Interviewer: What is the target, and where does the binder sit?

Designer: It is ClpS, the ATP-dependent Clp protease adapter protein, from an unclassified Planctomycetota bacterium. The site combines a loop with helices bearing acidic and hydrophobic side chains. All structures and binding outcomes here come from computation, not experiment.

Interviewer: The target sequence is: MPGTIVLDEPETVDEERLAPLWKVICHDDPITTMEFVVDMLTKIFRQPMPRAMELMLRVHMQGSAVIGLWPESVARKKVNRAHAMARAQLFPLTLSLEKDE

The starting nanobody, numbered sequentially, is: QVQLQESGGGLVQAGGSLRLSCAASGRTSSTYTMGWFRQAPGKEREFVAAISLSLGFTYDADSVKGRFAISRDNAKNTVYLQMNSLKPEDTAVYYCAASTSGRFGFRAEEYDYWGQGTQVTVSS

Predicted complex (target, then binder):
Amino acid sequence: MPGTIVLDEPETVDEERLAPLWKVICHDDPITTMEFVVDMLTKIFRQPMPRAMELMLRVHMQGSAVIGLWPESVARKKVNRAHAMARAQLFPLTLSLEKDE
Amino acid sequence: QVQLQESGGGLVQAGGSLRLSCAASGRTSSTYTMGWFRQAPGKEREFVAAISLSLGFTYDADSVKGRFAISRDNAKNTVYLQMNSLKPEDTAVYYCAASTSGRFGFRAEEYDYWGQGTQVTVSS
Repeated sequence: MPGTIVLDEPETVDEERLAPLWKVICHDDPITTMEFVVDMLTKIFRQPMPRAMELMLRVHMQGSAVIGLWPESVARKKVNRAHAMARAQLFPLTLSLEKDE
Repeated sequence: QVQLQESGGGLVQAGGSLRLSCAASGRTSSTYTMGWFRQAPGKEREFVAAISLSLGFTYDADSVKGRFAISRDNAKNTVYLQMNSLKPEDTAVYYCAASTSGRFGFRAEEYDYWGQGTQVTVSS
């Protein structure tokens, strides 16, 4: 499955490789269910089921986990979608962004 | 209320195998996680393994990884702990536990219902 939408600028072949990447971090909370976290990771962050389960477990055991790295604009869109999905089910799940450096 | 009944414990020689069973009855529809803990004399209960009944995901403690395997029957009313390559340090009372939380639990305080325990003794 293609995981990244390429920008519509044919002359900037390596633009995504040069842009700073941002970590998307998922945080634990006492309300959000494991099923929701796995569902969110597969649907929004396109994580395969084994990886989504591993990340969910890491969030629970360590308090948080890095889901992956994306350019800032892509990361913000994914985080906003994840928050909207969570809030629609009244879950307080919180994701944050941190520049990868 | 959920009632849990363990079976399958006993005396076994080091290197041997045992299979523990835990049958759940009562209001089992609200049970999301089942797990196994163990307690040696004078020690706190130690997490062994757990299974999500909704996802089928399992997790084993490092001390038993590769030797023990948790599983469930098709009806989700019985979980099993297959214990292979047993060592004297595996000697303990083994407890089945069930949680009504939608979270995957690793700590005893995250489990709402407990069985009476079954003794496993591994001799050299």

What does p.Arg103Ser do in its CDR3?

Designer: Predicted affinity falls. The binder's Arg103 forms a salt bridge with target Asp28, hydrogen-bonds to His60 and the Asp29 backbone, and rests against Pro30. Serine is probably too short to replace that network, and the variant has no reliable pose.

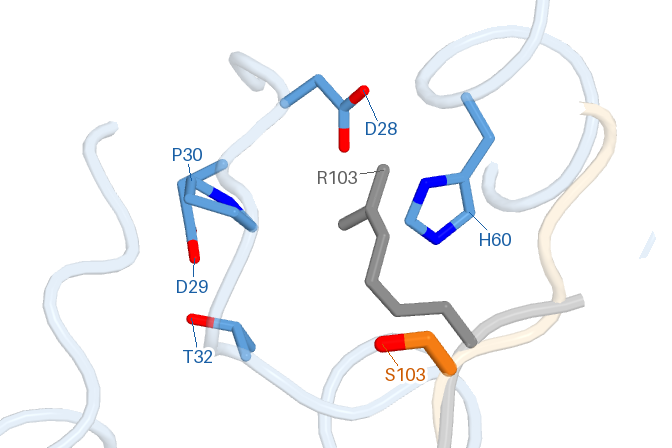
The p.Arg103Ser substitution near target Asp28, Asp29, Pro30 and His60, with the old side chain gray, the new one orange and target residues blue. These views use one predicted model apiece and draw its polar contacts as dashes; the text goes by what most predictions agree on, which may be fewer bonds.

Interviewer: And p.Ser54Thr with p.Leu55Lys, in CDR2?

Designer: The calculation disfavors the pair. Ser54 hydrogen-bonds to target Glu35, while Leu55 lies against Met34 and Glu35. No convincing complex emerges. Lysine may suit the methionine poorly, or threonine's methyl may crowd the hydrogen bond, but the effects can't be separated.

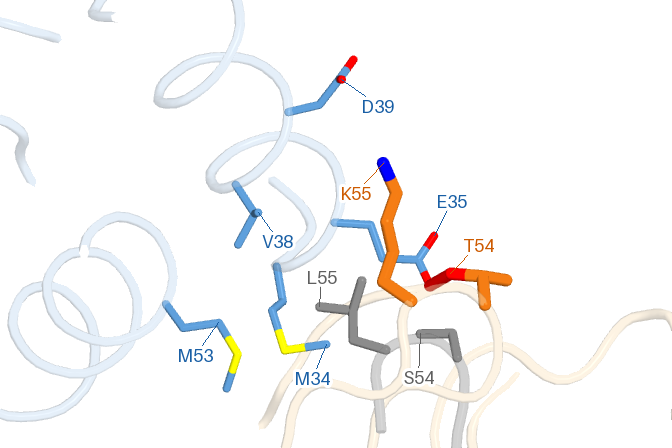
The p.Ser54Thr and p.Leu55Lys substitutions near target Met34 and Glu35.

Interviewer: What about p.Gly102Arg with p.Phe106Thr, in CDR3?

Designer: That is a predicted gain, and the variant becomes the parent, the design that later substitutions build on. Arg102 keeps glycine's backbone hydrogen bond to target Met34, adding contact with Thr33 and a salt bridge to Glu35. Thr106 touches only Met61, where phenylalanine also reached Leu57 and His60. Elsewhere, binder Arg103 picks up Ile31 and Ser52 loses Met34. The salt bridge plausibly outweighs the lost packing, though neither substitution is isolated.

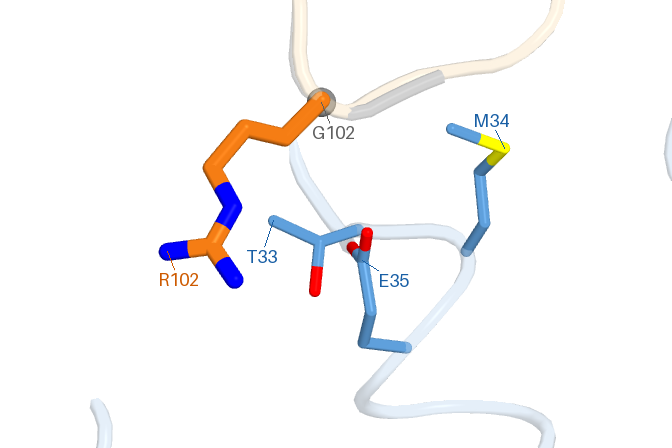
The p.Gly102Arg substitution beside target Thr33, Met34 and Glu35.

Interviewer: How does p.Phe104Leu with p.Thr106Phe fare in the same loop?

Designer: Predicted affinity falls sharply, and the pose becomes uncertain. In the parent, Phe104 sits against target Leu57 and Met61, and Thr106 against Met61. The starting design accommodates Phe106, so I suspect the loss of the ring at 104, but the pair doesn't prove it.

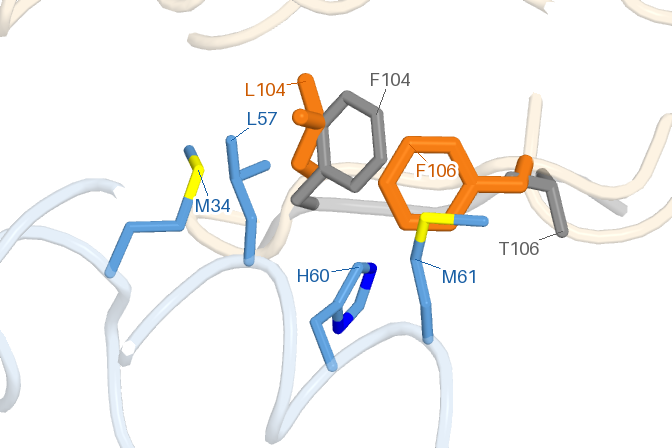
The p.Phe104Leu and p.Thr106Phe substitutions near target Met34, Leu57, His60 and Met61.

Interviewer: And p.Phe57Tyr in CDR2 together with p.Thr106Tyr?

Designer: A large predicted gain makes this the new parent. The ring at 57 stays on target Leu57, trading Met34 and Met56 for Met53. Tyr106 covers His60 as well as Met61. Binder Ser52 regains Met34, Phe104 reaches Met56 and Glu110 hydrogen-bonds to His60, although Arg103 leaves Ile31. Fuller coverage of the helical surface may explain it, with credit going to the pair.

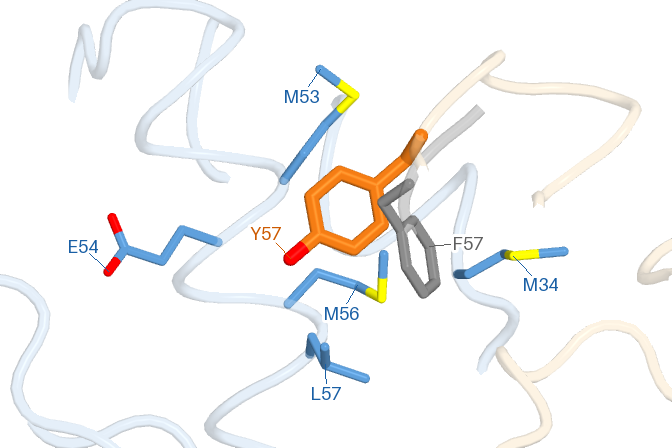
The p.Phe57Tyr substitution among target Met34, Met53, Met56 and Leu57.

Interviewer: What happens with p.Arg102Asp?

Designer: It is strongly disfavored by the calculation. Arg102 touches target Thr33, bonds to the Met34 backbone and pairs with Glu35. With aspartate there is no trustworthy pose, likely because one negative charge now faces another.

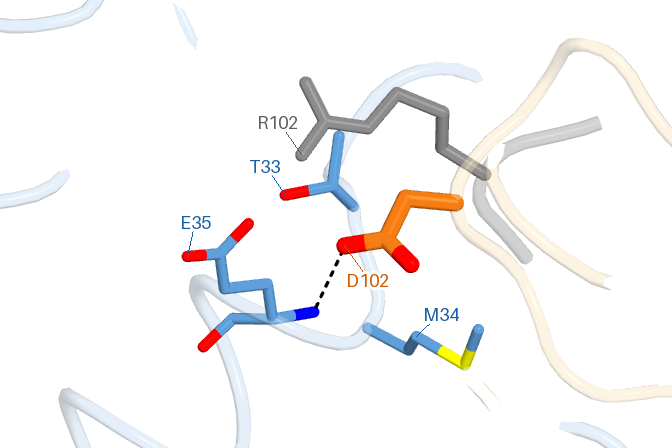
The p.Arg102Asp substitution beside target Thr33, Met34 and Glu35.

Interviewer: And p.Arg103Lys, next door?

Designer: Predicted affinity rises, so lysine is carried forward. It preserves the salt bridge to target Asp28 and the bond to the Asp29 backbone, and adds one to the Thr32 backbone. Its hydrogen bond to His60 gives way to packing, and binder Phe104 loses a backbone bond to that histidine. Given the serine result, a long cationic side chain seems to matter, and lysine's compact tip may fit this loop better.

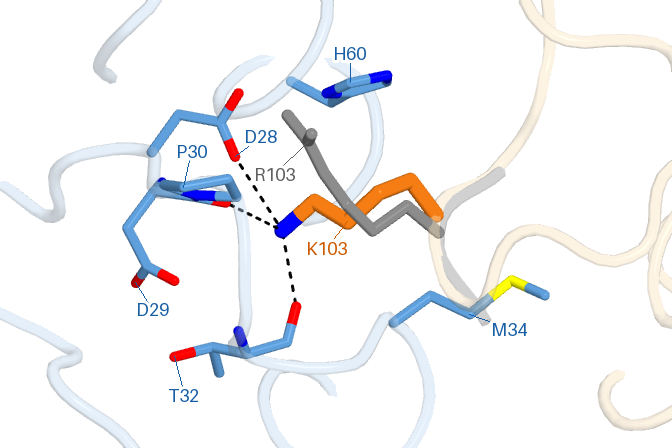
The p.Arg103Lys substitution near target Asp28, Asp29, Thr32 and His60.

Interviewer: What does p.Tyr59Trp do in CDR2?

Designer: It brings a large predicted loss. Tyr59 lies against target Leu57 and Met61, whereas the tryptophan variant finds no dependable placement. The double ring may be too bulky there.

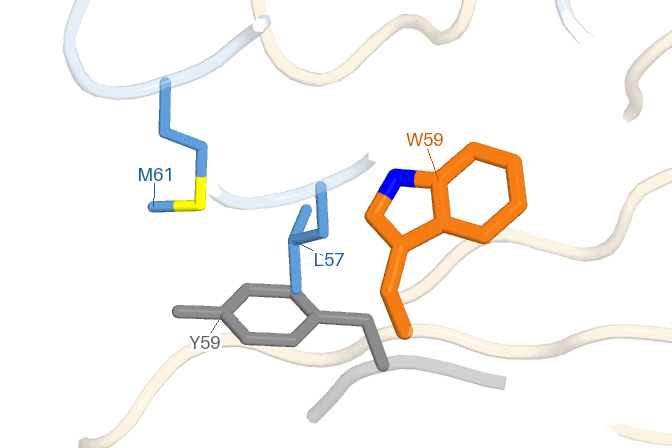
The p.Tyr59Trp substitution near target Leu57 and Met61.

Interviewer: How about p.Tyr106Ala?

Designer: That is predicted to be very harmful. Tyr106 spans target His60 and Met61, which a lone methyl presumably can't do, and the modelled complex is no longer credible.

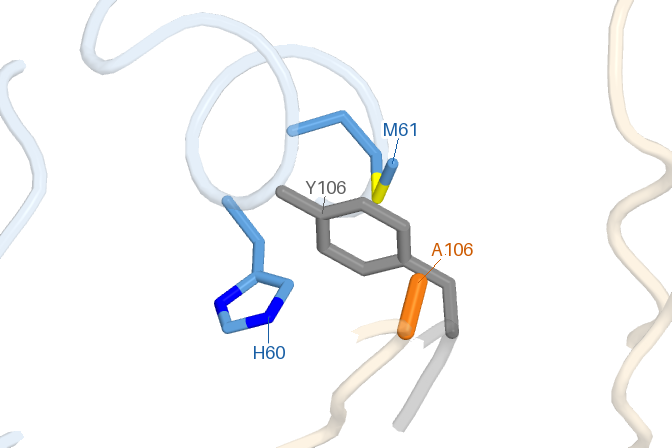
The p.Tyr106Ala substitution near target His60 and Met61.

Interviewer: And p.Tyr32Asn in CDR1 with p.Tyr57Pro?

Designer: The calculation heavily disfavors them. Binder Tyr32 only grazes target Met34 and Glu35, while Tyr57 nestles against Met53, Glu54 and Leu57. The variant has no settled pose. Proline removes the aromatic ring and could distort CDR2, but the substitution at 32 may also contribute.

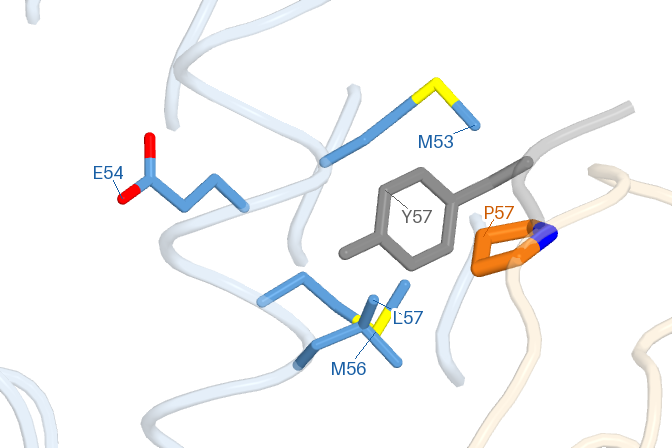
The p.Tyr57Pro substitution near target Met53, Glu54 and Leu57.

Interviewer: What about p.Tyr57Asn alone?

Designer: Predicted affinity drops steeply, with no reliable pose. A small polar amide is probably a poor replacement for a ring lying across target Met53, Glu54 and Leu57.

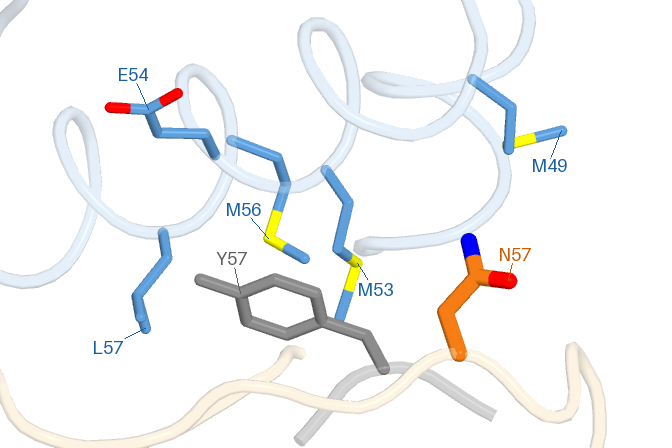
The p.Tyr57Asn substitution near target Met53, Glu54 and Leu57.

Interviewer: And p.Tyr57Trp with p.Phe104Trp?

Designer: Together they give a large predicted loss. In the parent, Tyr57 lies on that same helix and Phe104 fits against target Met34, Met56 and Leu57. The variant can't be placed with confidence. Either larger ring, or both, may overfill the space.

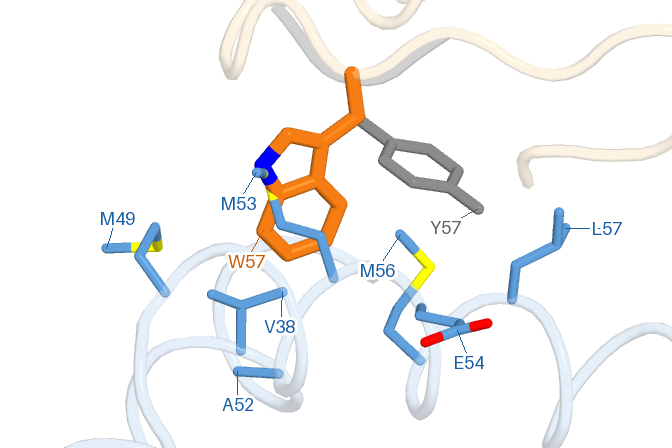
The p.Tyr57Trp substitution near target Met53, Glu54 and Leu57, with the variant laid onto the parent's pose.

Interviewer: What does p.Gly105Ala do in CDR3?

Designer: It is predicted to be helpful and joins the parent. Neither residue touches the target consistently, so contacts don't explain the result. Alanine might steady the loop by limiting backbone freedom.

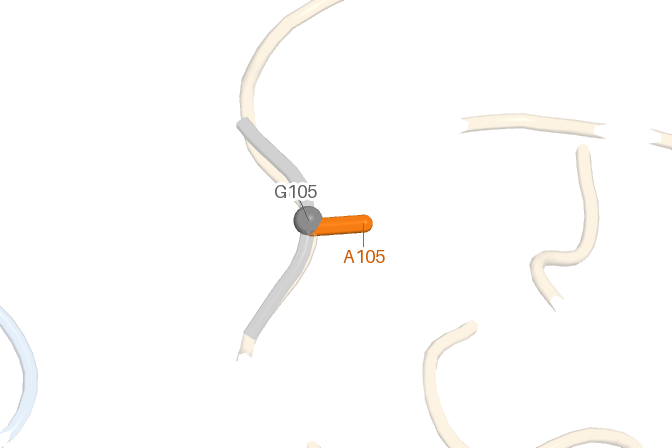
The p.Gly105Ala substitution, with no target residue close enough to draw.

Interviewer: And p.Tyr106Thr?

Designer: Predicted affinity falls a long way. Tyrosine covers target His60 and Met61, but threonine only brushes Leu57 and Met61. Binder Tyr59 also loses Met61, and Lys103 loses Pro30. This suggests that the earlier variant introducing Thr106 gained despite it, though the surrounding residues differ.

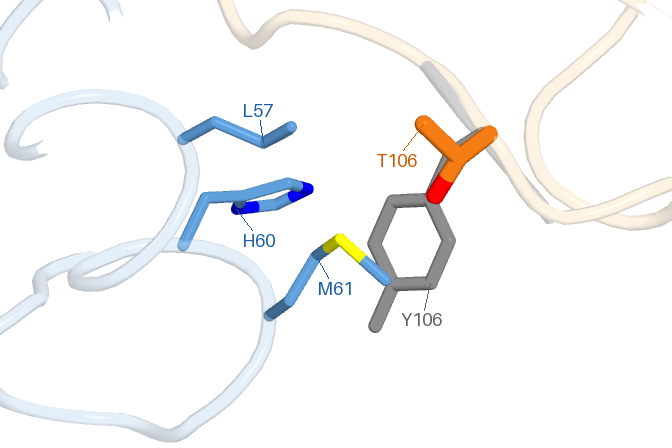
The p.Tyr106Thr substitution near target Leu57, His60 and Met61.

Interviewer: How about p.Tyr106Phe?

Designer: It is predicted to be harmless, with about the same affinity, and the parent keeps tyrosine. Both rings rest on target His60 and Met61, so the hydroxyl appears dispensable.

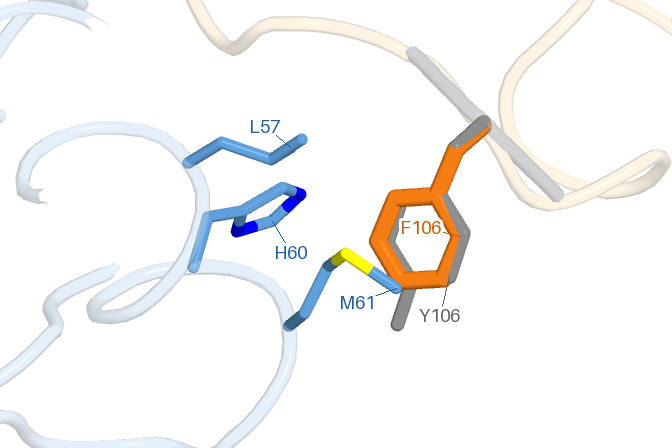
The p.Tyr106Phe substitution near target Leu57, His60 and Met61.

Interviewer: And p.Ser52Asp, in CDR2?

Designer: The calculation strongly disfavors it. Ser52 tucks against target Met34, and aspartate leaves the pose unresolved. A charge beside that hydrophobic side chain, with acidic Glu35 nearby, is probably costly.

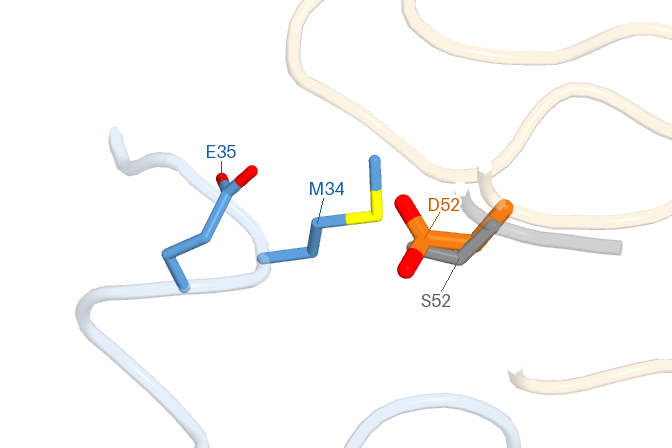
The p.Ser52Asp substitution near target Met34 and Glu35.

Interviewer: Which design comes out best overall?

Designer: The one carrying p.Phe57Tyr, p.Gly102Arg, p.Arg103Lys, p.Gly105Ala and p.Phe106Tyr relative to the start. Its predicted binding is far better, and its interface is confidently modelled.

Its sequence is: QVQLQESGGGLVQAGGSLRLSCAASGRTSSTYTMGWFRQAPGKEREFVAAISLSLGYTYDADSVKGRFAISRDNAKNTVYLQMNSLKPEDTAVYYCAASTSRKFAYRAEEYDYWGQGTQVTVSS

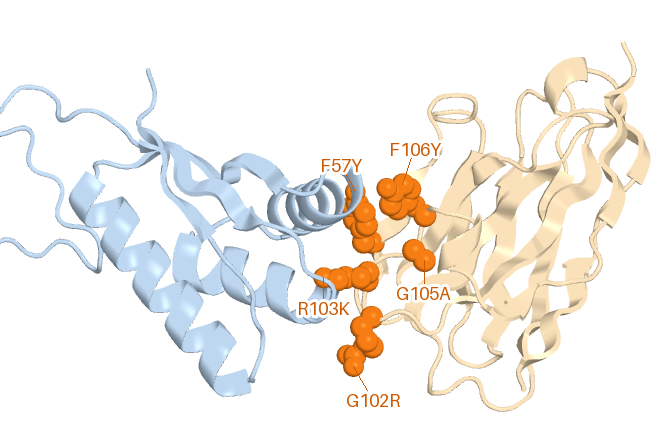
The whole final complex, with the target pale blue, the binder pale orange and side chains that differ from the start as orange spheres.

Interviewer: So what does this target want from a binder?

Designer: The predictions favor positive charges facing its acids: arginine at binder position 102 for Glu35, and lysine at 103 for Asp28 and the neighboring backbone. They also favor single aromatic rings over the helical surface formed by target Met34, Met53, Met56, Leu57, His60 and Met61. That means tyrosine at binder positions 57 and 59, phenylalanine at 104, and either at 106. Alanine is preferred to glycine at 105, and the favored designs keep Ser52, Ser54 and Leu55 against target Met34 and Glu35.

The predictions argue against aspartate at binder positions 52 or 102, serine at 103, small side chains at 57 or 106, and tryptophan at 59. Tryptophan at 57 or 104, leucine at 104, and the substitutions at 32, 54 and 55 are disfavored only in pairs, so their individual effects remain uncertain.